# Side-chain recognition between a minibinder and a DUF501 protein

The target was a DUF501 domain-containing protein from Aquificota, or possibly one domain of it: MKIEVVENPIVVFENGIYRPEPTRFWILEPELKKAVSKLESEGYIKKLSEEITKDEELFNFFVSLHEKEVKKREEILKRDFPEIYHGQGKWDMVCKKVLLDKNIGIGGIRNFRTKPFKVRCLHLWTAYHLGDEEFKNPIGEFVLSKI

The starting design was a minibinder of 94 residues: QTNKEILEELFEQVILVFSSDDEETEELAEEVVKDLSKFLKKNGEYEKLKLLQSFYYKYKQELKENKGSYSSDESNEIKQDFAFEVLGIILDLL

The structures and outcomes described here were all computed, and no affinity measurement supports them.

The site combined a hydrophobic patch with a largely basic border. In the starting model, F11, I15 and F18 of the binder's first helix, together with F84, L87 and L91 of its fourth, covered a surface that included target residues P20, W91, V94 and V98. Around it lay the target's R19, K90, K97 and R110. The beginning of the binder's fourth helix reached a second region, formed by target W26, E40, R120, C121 and H123.

In each round, one or two substitutions were made in the baseline, the best design up to that point, and the result was compared with it. Substitutions always refer to the binder.

## The first helix beside target R110

Round 1 introduced L16R, which was inferior to the baseline by the score. Binder L16 had rested against target R110, whereas the arginine variant could not be placed on the target with confidence. Leucine can lie along the aliphatic part of an arginine without bringing in a charge, so repulsion between two positive side chains was a plausible cause. The starting design remained the baseline.

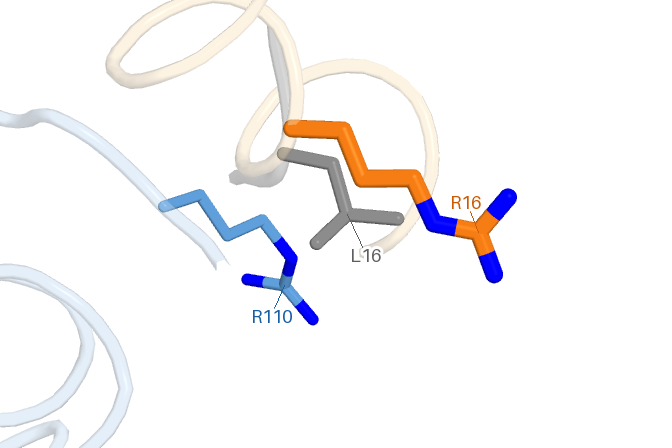
The L16R substitution beside target R110, with the old side chain in gray, the new one in orange and the target in blue. The close-ups each come from a single predicted structure, whose polar contacts are dashed; the text follows the consensus of the predictions, so the two can differ.

L16K, in round 2, was also inferior by the score. The leucine contact with target R110 again gave way to an uncertain binding arrangement. Lysine and arginine differ in shape but share a positive charge, which strengthened the inference that this charge was unwelcome here. L16 was retained.

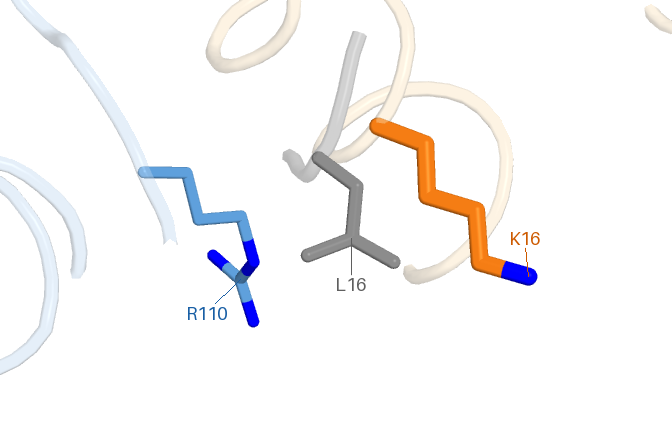
The L16K substitution beside target R110.

## The entrance to the fourth helix

Round 3 paired Y70Q with S72N and left the score essentially unchanged. Binder Y70, in the loop before the fourth helix, had made no persistent contact, and glutamine only brushed target E40 and S41. Binder S72 had hydrogen-bonded to target E40 and sat against C121, while asparagine made just glancing contacts with E40, I45, R120 and C121. A neutral amide thus seemed tolerable at position 72, at least alongside Y70Q. Neither substitution was kept.

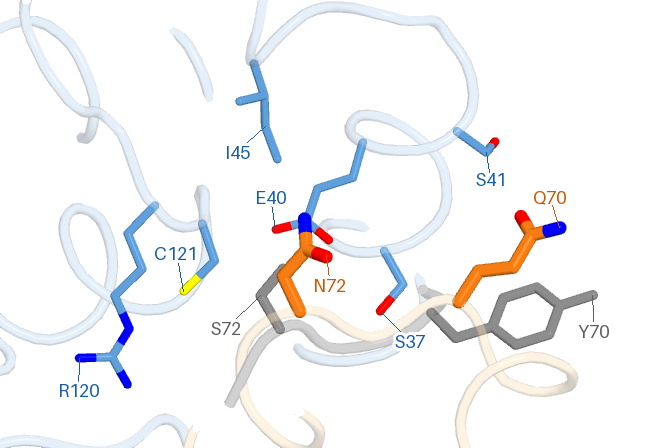
Y70Q and S72N among target S37, E40, S41, I45, R120 and C121.

By the score, S72D in round 4 was inferior. No reliable model of the complex emerged to show what replaced the serine's contacts with target E40 and C121. Aspartate is close to asparagine in size, but it is negatively charged and normally cannot donate a side-chain hydrogen bond. Its proximity to the E40 carboxylate was therefore a likely liability, and serine stayed.

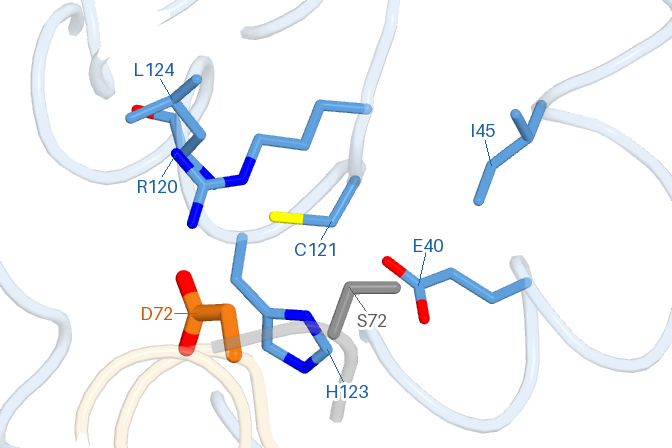
S72D with target E40, I45, R120, C121, H123 and L124.

Round 5 combined S71P and E74H, giving a design comparable to the baseline. Binder S71 had leaned on target H123, and binder E74 had grazed target K33. Neither replacement held a lasting contact. This suggested that the two original contacts contributed little in that design, although opposing effects could have cancelled. The pair was not adopted.

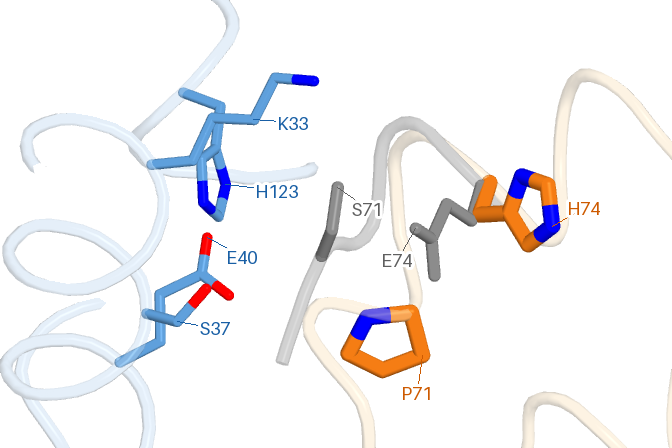
S71P and E74H near target K33, S37, E40 and H123.

## The hydrophobic patch and the polar sites around it

In round 6, L91H proved inferior by the score. Binder L91 had nestled against target K90 and W91, with a backbone hydrogen bond to K90, but the placement of the histidine variant was uncertain. Histidine offers the same backbone groups, so the more likely difficulty was its polar, rigid ring. Leucine is well suited to a surface made of a tryptophan and the methylene groups of a lysine, and it was retained.

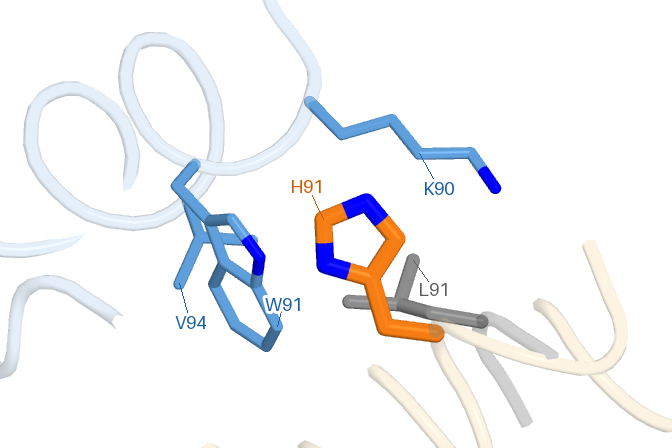
L91H beside target K90, W91 and V94.

F11Y and D81R entered together in round 7, and the result was inferior to the baseline. Binder F11 had covered target V94 and K97, while binder D81 had formed a salt bridge with target R19. The variant yielded no dependable arrangement. Reversing the charge opposite R19 was an evident suspect, but the added tyrosine hydroxyl might also have mattered, and the round could not separate them. Both were discarded.

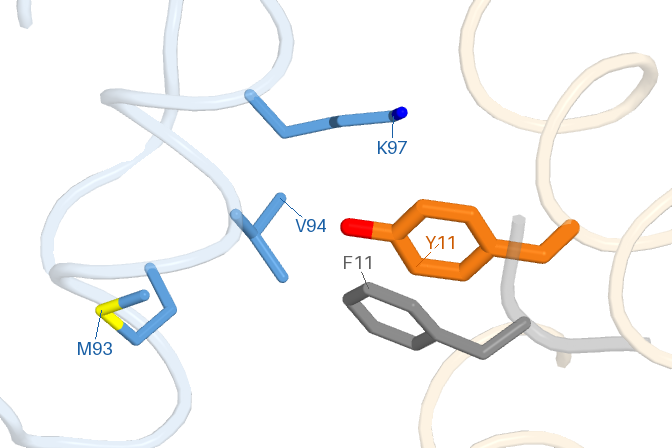
F11Y with target M93, V94 and K97.

Round 8 returned to position 72 with S72E, which scored as inferior and was dropped. Where serine had engaged target E40 and C121, glutamate left the complex poorly defined. Two acids of different length had now fared badly, whereas asparagine had been tolerated in a paired change. Repulsion from E40 explained that pattern better than size alone.

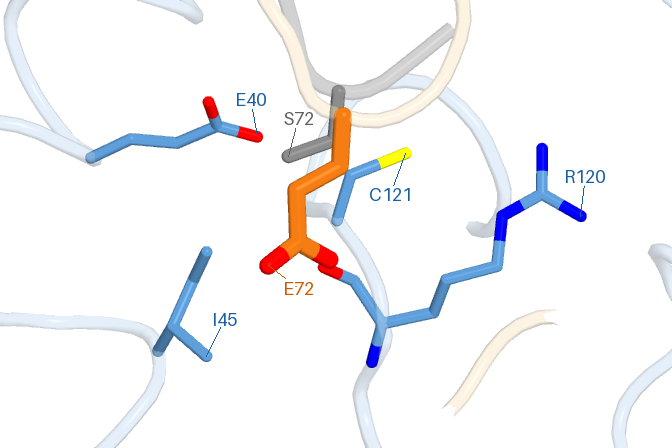
S72E near target E40, I45, R120 and C121.

The combination of I15F and F84L, in round 9, was inferior by the score. Binder I15 had touched target V98, and binder F84 had lain against target I17, R19 and W91. The new side chains could not be located reliably on the target. Both substitutions preserved hydrophobic character, so shape probably mattered: the added ring may have crowded one position, or the lost ring may have left the other underfilled. The starting design was still the baseline.

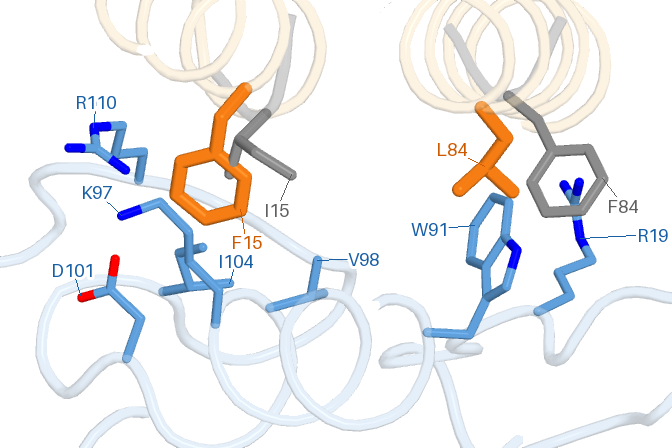
I15F and F84L with target R19, W91, K97, V98, D101, I104 and R110.

## Around target W26 and K97

Round 10 introduced D73Q, and the design was superior by the score. Binder D73 had lain against target W26 and H123. Glutamine preserved both contacts and added a hydrogen bond to the backbone of target I27. Its extra methylene gives more reach, and its neutral amide can donate hydrogen bonds and is less costly to shield from water than a carboxylate. Any of these properties may have helped. D73Q became part of the baseline.

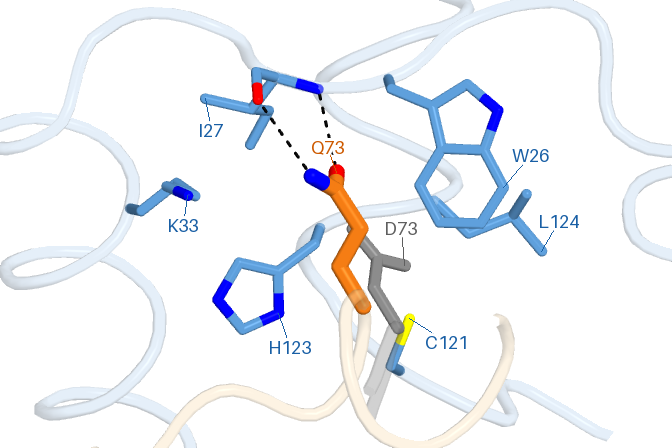
D73Q among target W26, I27, K33, C121, H123 and L124.

With F11E and E77R, round 11 produced a design superior to that new baseline. At binder position 11, nonpolar contact with target V94 and K97 was exchanged for a salt bridge to K97. At position 77, arginine lay against target W26, as glutamate had. Elsewhere, binder L94 gained a backbone hydrogen bond to target K90, and binder Y70 lost a contact it had by then made with target S37.

The new charge pair was a reasonable explanation, but arginine also suits a tryptophan neighbor because it can form a cation–π interaction. Neither substitution was tried alone, so neither could be given the credit. Both were carried forward.

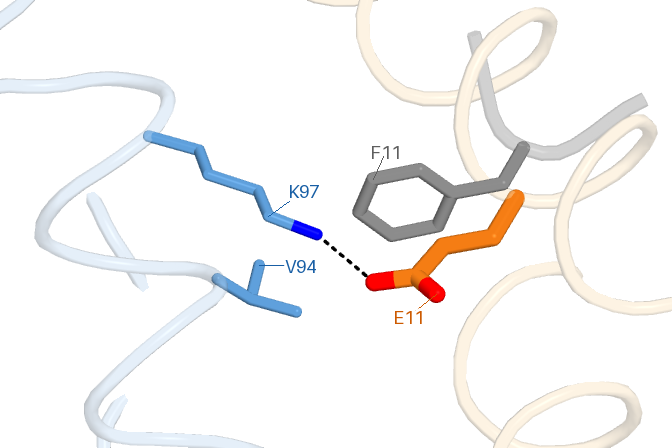
F11E beside target V94 and K97.

## The loop after the first helix and the helical contacts

S20T made no appreciable difference to the score in round 12. Binder S20 had made a backbone hydrogen bond to target R120, whereas threonine only skimmed target G108, R110 and R120. The contact of binder F18 with target P20 also disappeared, as did the bond from binder L94 to target K90. The contacts did not explain why these losses carried so little cost. Serine was kept.

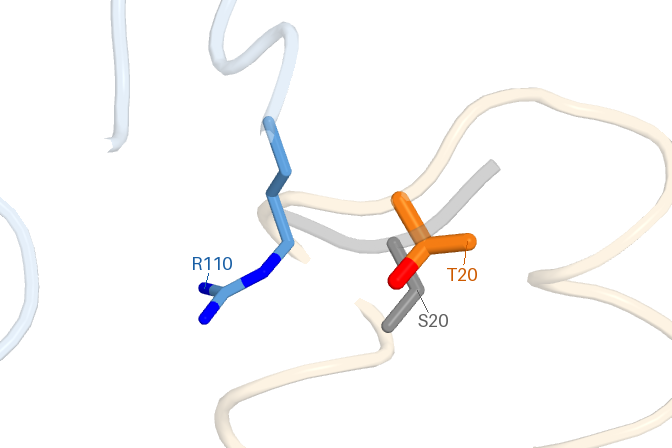
S20T beside target R110.

Round 13 joined S72T to L87E, and the design was far inferior by the score. In this baseline, binder S72 rested on target C121; threonine instead lay against target E40 and hydrogen-bonded to E40 and H123. Binder L87 had contacted target W91, while its glutamate replacement met V94. Binder F84 gained contact with target Y18, but the backbone bonds from binder S20 to target R120 and from binder L94 to target K90 were lost.

A carboxylate pressed against a hydrophobic patch gives up water without gaining a charged partner, which made L87E the more plausible cause, although it was not isolated. The new hydrogen bonds at position 72 did not rescue the pair, and it was rejected.

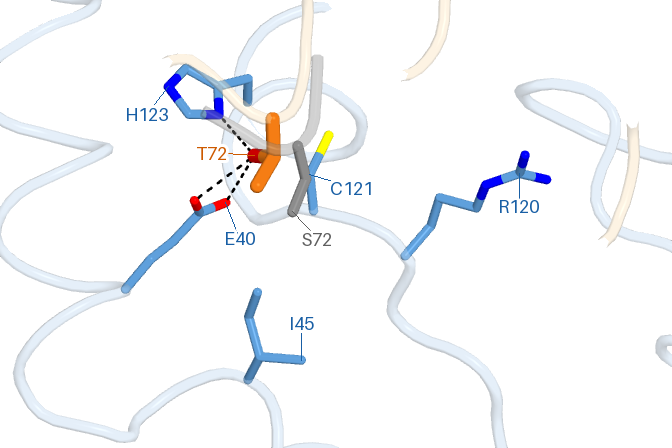
S72T with target E40, I45, R120, C121 and H123.

E11D, the substitution in round 14, was inferior to the baseline. Aspartate kept the salt bridge to target K97 and also lay directly against that lysine. Other contacts shifted: binder F84 left target I17 and gained P20 and V98, binder L91 reached target V94, binder F18 lost target P20, and binder S20 lost its bond to target R120. The shorter acid may have maintained its charge pair at the price of moving the binder. E11 stayed in place.

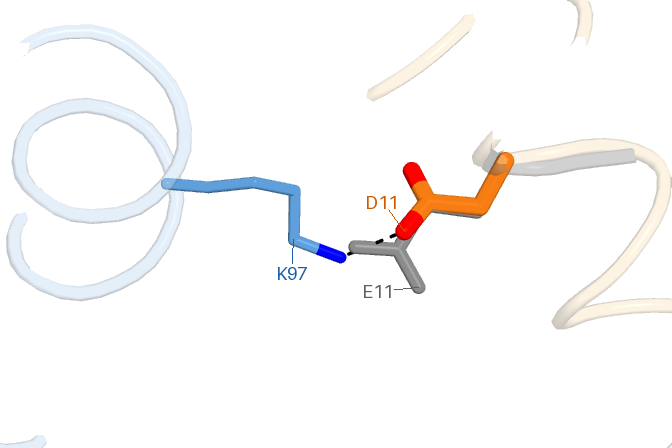
E11D beside target K97, with the old binder laid onto the new pose.

## The border at target R110 and R19

Round 15 tested L16F with Q80M and came out about level with the baseline. Binder L16 had only a marginal contact with target R110 by this stage, and phenylalanine made a fuller one. Binder Q80 had lightly touched target R19, E21, P22 and T23, while methionine retained only a faint contact with R19. Tolerance of a large neutral ring at position 16 was consistent with charge having been the earlier problem. Neither substitution was carried forward.

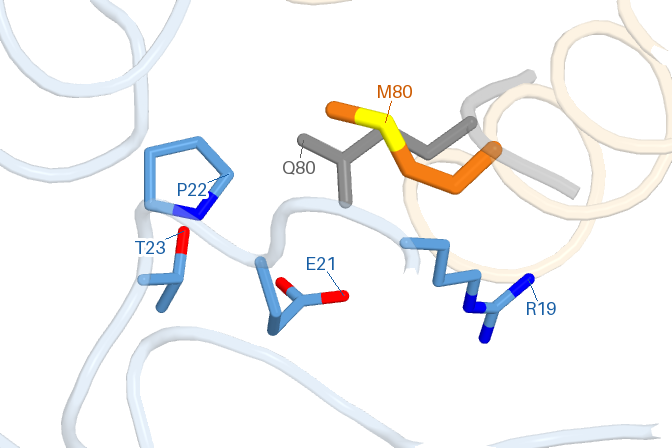
Q80M near target R19, E21, P22 and T23.

The score was about the same after E24Y in round 16. Binder E24, in the second helix, had formed a salt bridge with target R110, and tyrosine found no regular partner. Salt bridges exposed to water often contribute little net stability, which may have been the case here. The baseline kept E24.

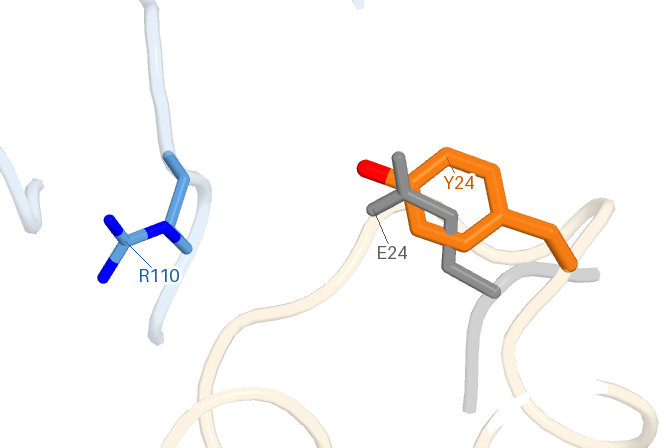
E24Y and target R110.

## The end of the first helix

In round 17, S19A was superior by the score. Binder S19 had contacted target I104 and R110, whereas alanine settled against target V98. The neighboring binder residue S20 lost its backbone hydrogen bond to target R120. Removing a hydroxyl near nonpolar side chains may have lowered the cost of excluding water, leaving a methyl group that suited the valine. A19 entered the baseline.

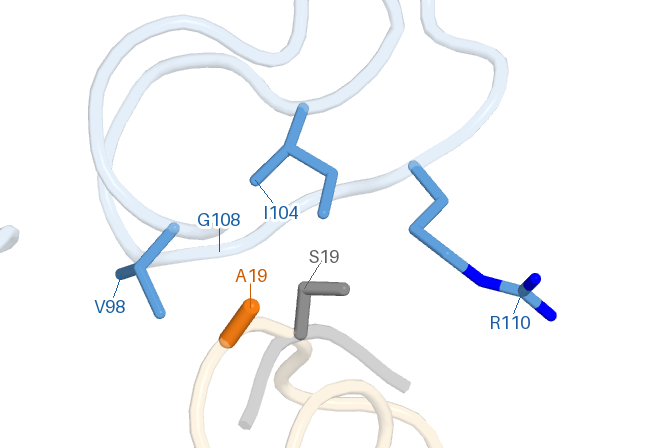
S19A among target V98, I104, G108 and R110.

Round 18 brought F18L, which was superior to the baseline and was kept. Binder F18 had spanned target P20, P22 and V98, and leucine retained only V98. Meanwhile, binder E74 gained a salt bridge to target K33, and binder Q73 lost its bond to the backbone of target I27. The local contacts alone did not account for the gain. The smaller side chain perhaps allowed the binder as a whole to sit more favorably.

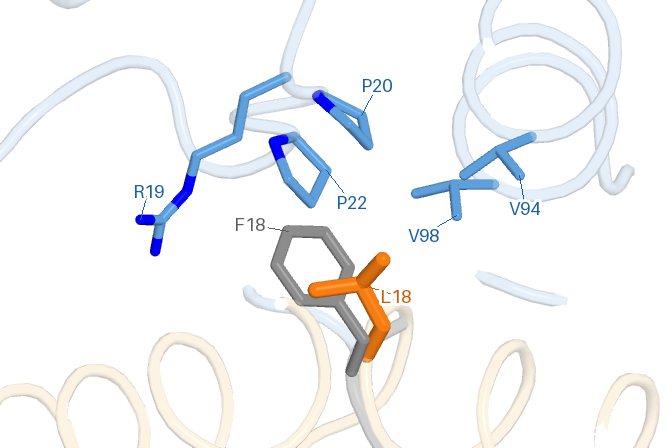
F18L with target R19, P20, P22, V94 and V98.

## The assembled interface

The best design overall carried F11E, F18L, S19A, D73Q and E77R: QTNKEILEELEEQVILVLASDDEETEELAEEVVKDLSKFLKKNGEYEKLKLLQSFYYKYKQELKENKGSYSSQESNRIKQDFAFEVLGIILDLL

It was far superior to the starting design by the score, and its interface was predicted with confidence.

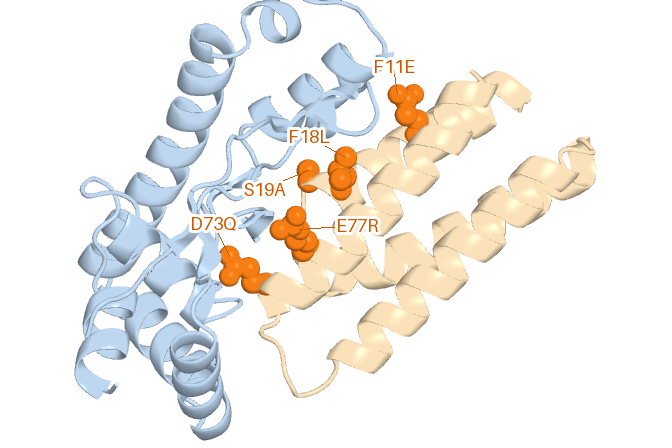
The whole final complex, with the target in pale blue, the binder in pale orange and the side chains that differ from the start as orange spheres.

The predictions favored a closely fitted nonpolar face over the target's hydrophobic patch. Binder L18 and A19 met target V98, and binder I15 lay along target K97. From the fourth helix, F84 covered target R19, P20 and W91, L87 met W91 and V94, and L91 met K90 and W91. Leucine was preferred to phenylalanine at position 18, and alanine to serine at 19. The case for keeping I15, F84 and L87 rested on their contacts and on paired substitutions.

Around that face, the favored design set acids against basic target residues. Glutamate was preferred to aspartate at position 11, although its bridge to target K97 was not among the final model's main contacts. Binder D81 paired with target R19, D21 with R120, D22 and E24 with R110, and E74 with K33, though E24 had appeared dispensable. Near target W26 and C121, the predictions favored a small neutral polar residue at 72 and glutamine at 73, which in the final model hydrogen-bonded to the target backbone at R120 and F25, respectively. Binder R77 lay alongside W26.

The predictions argued against positive charge at binder position 16, negative charge at 72 and histidine at 91. With less certainty, because each came with a second substitution, they also disfavored reversing the charge at 81 and placing an acid at 87.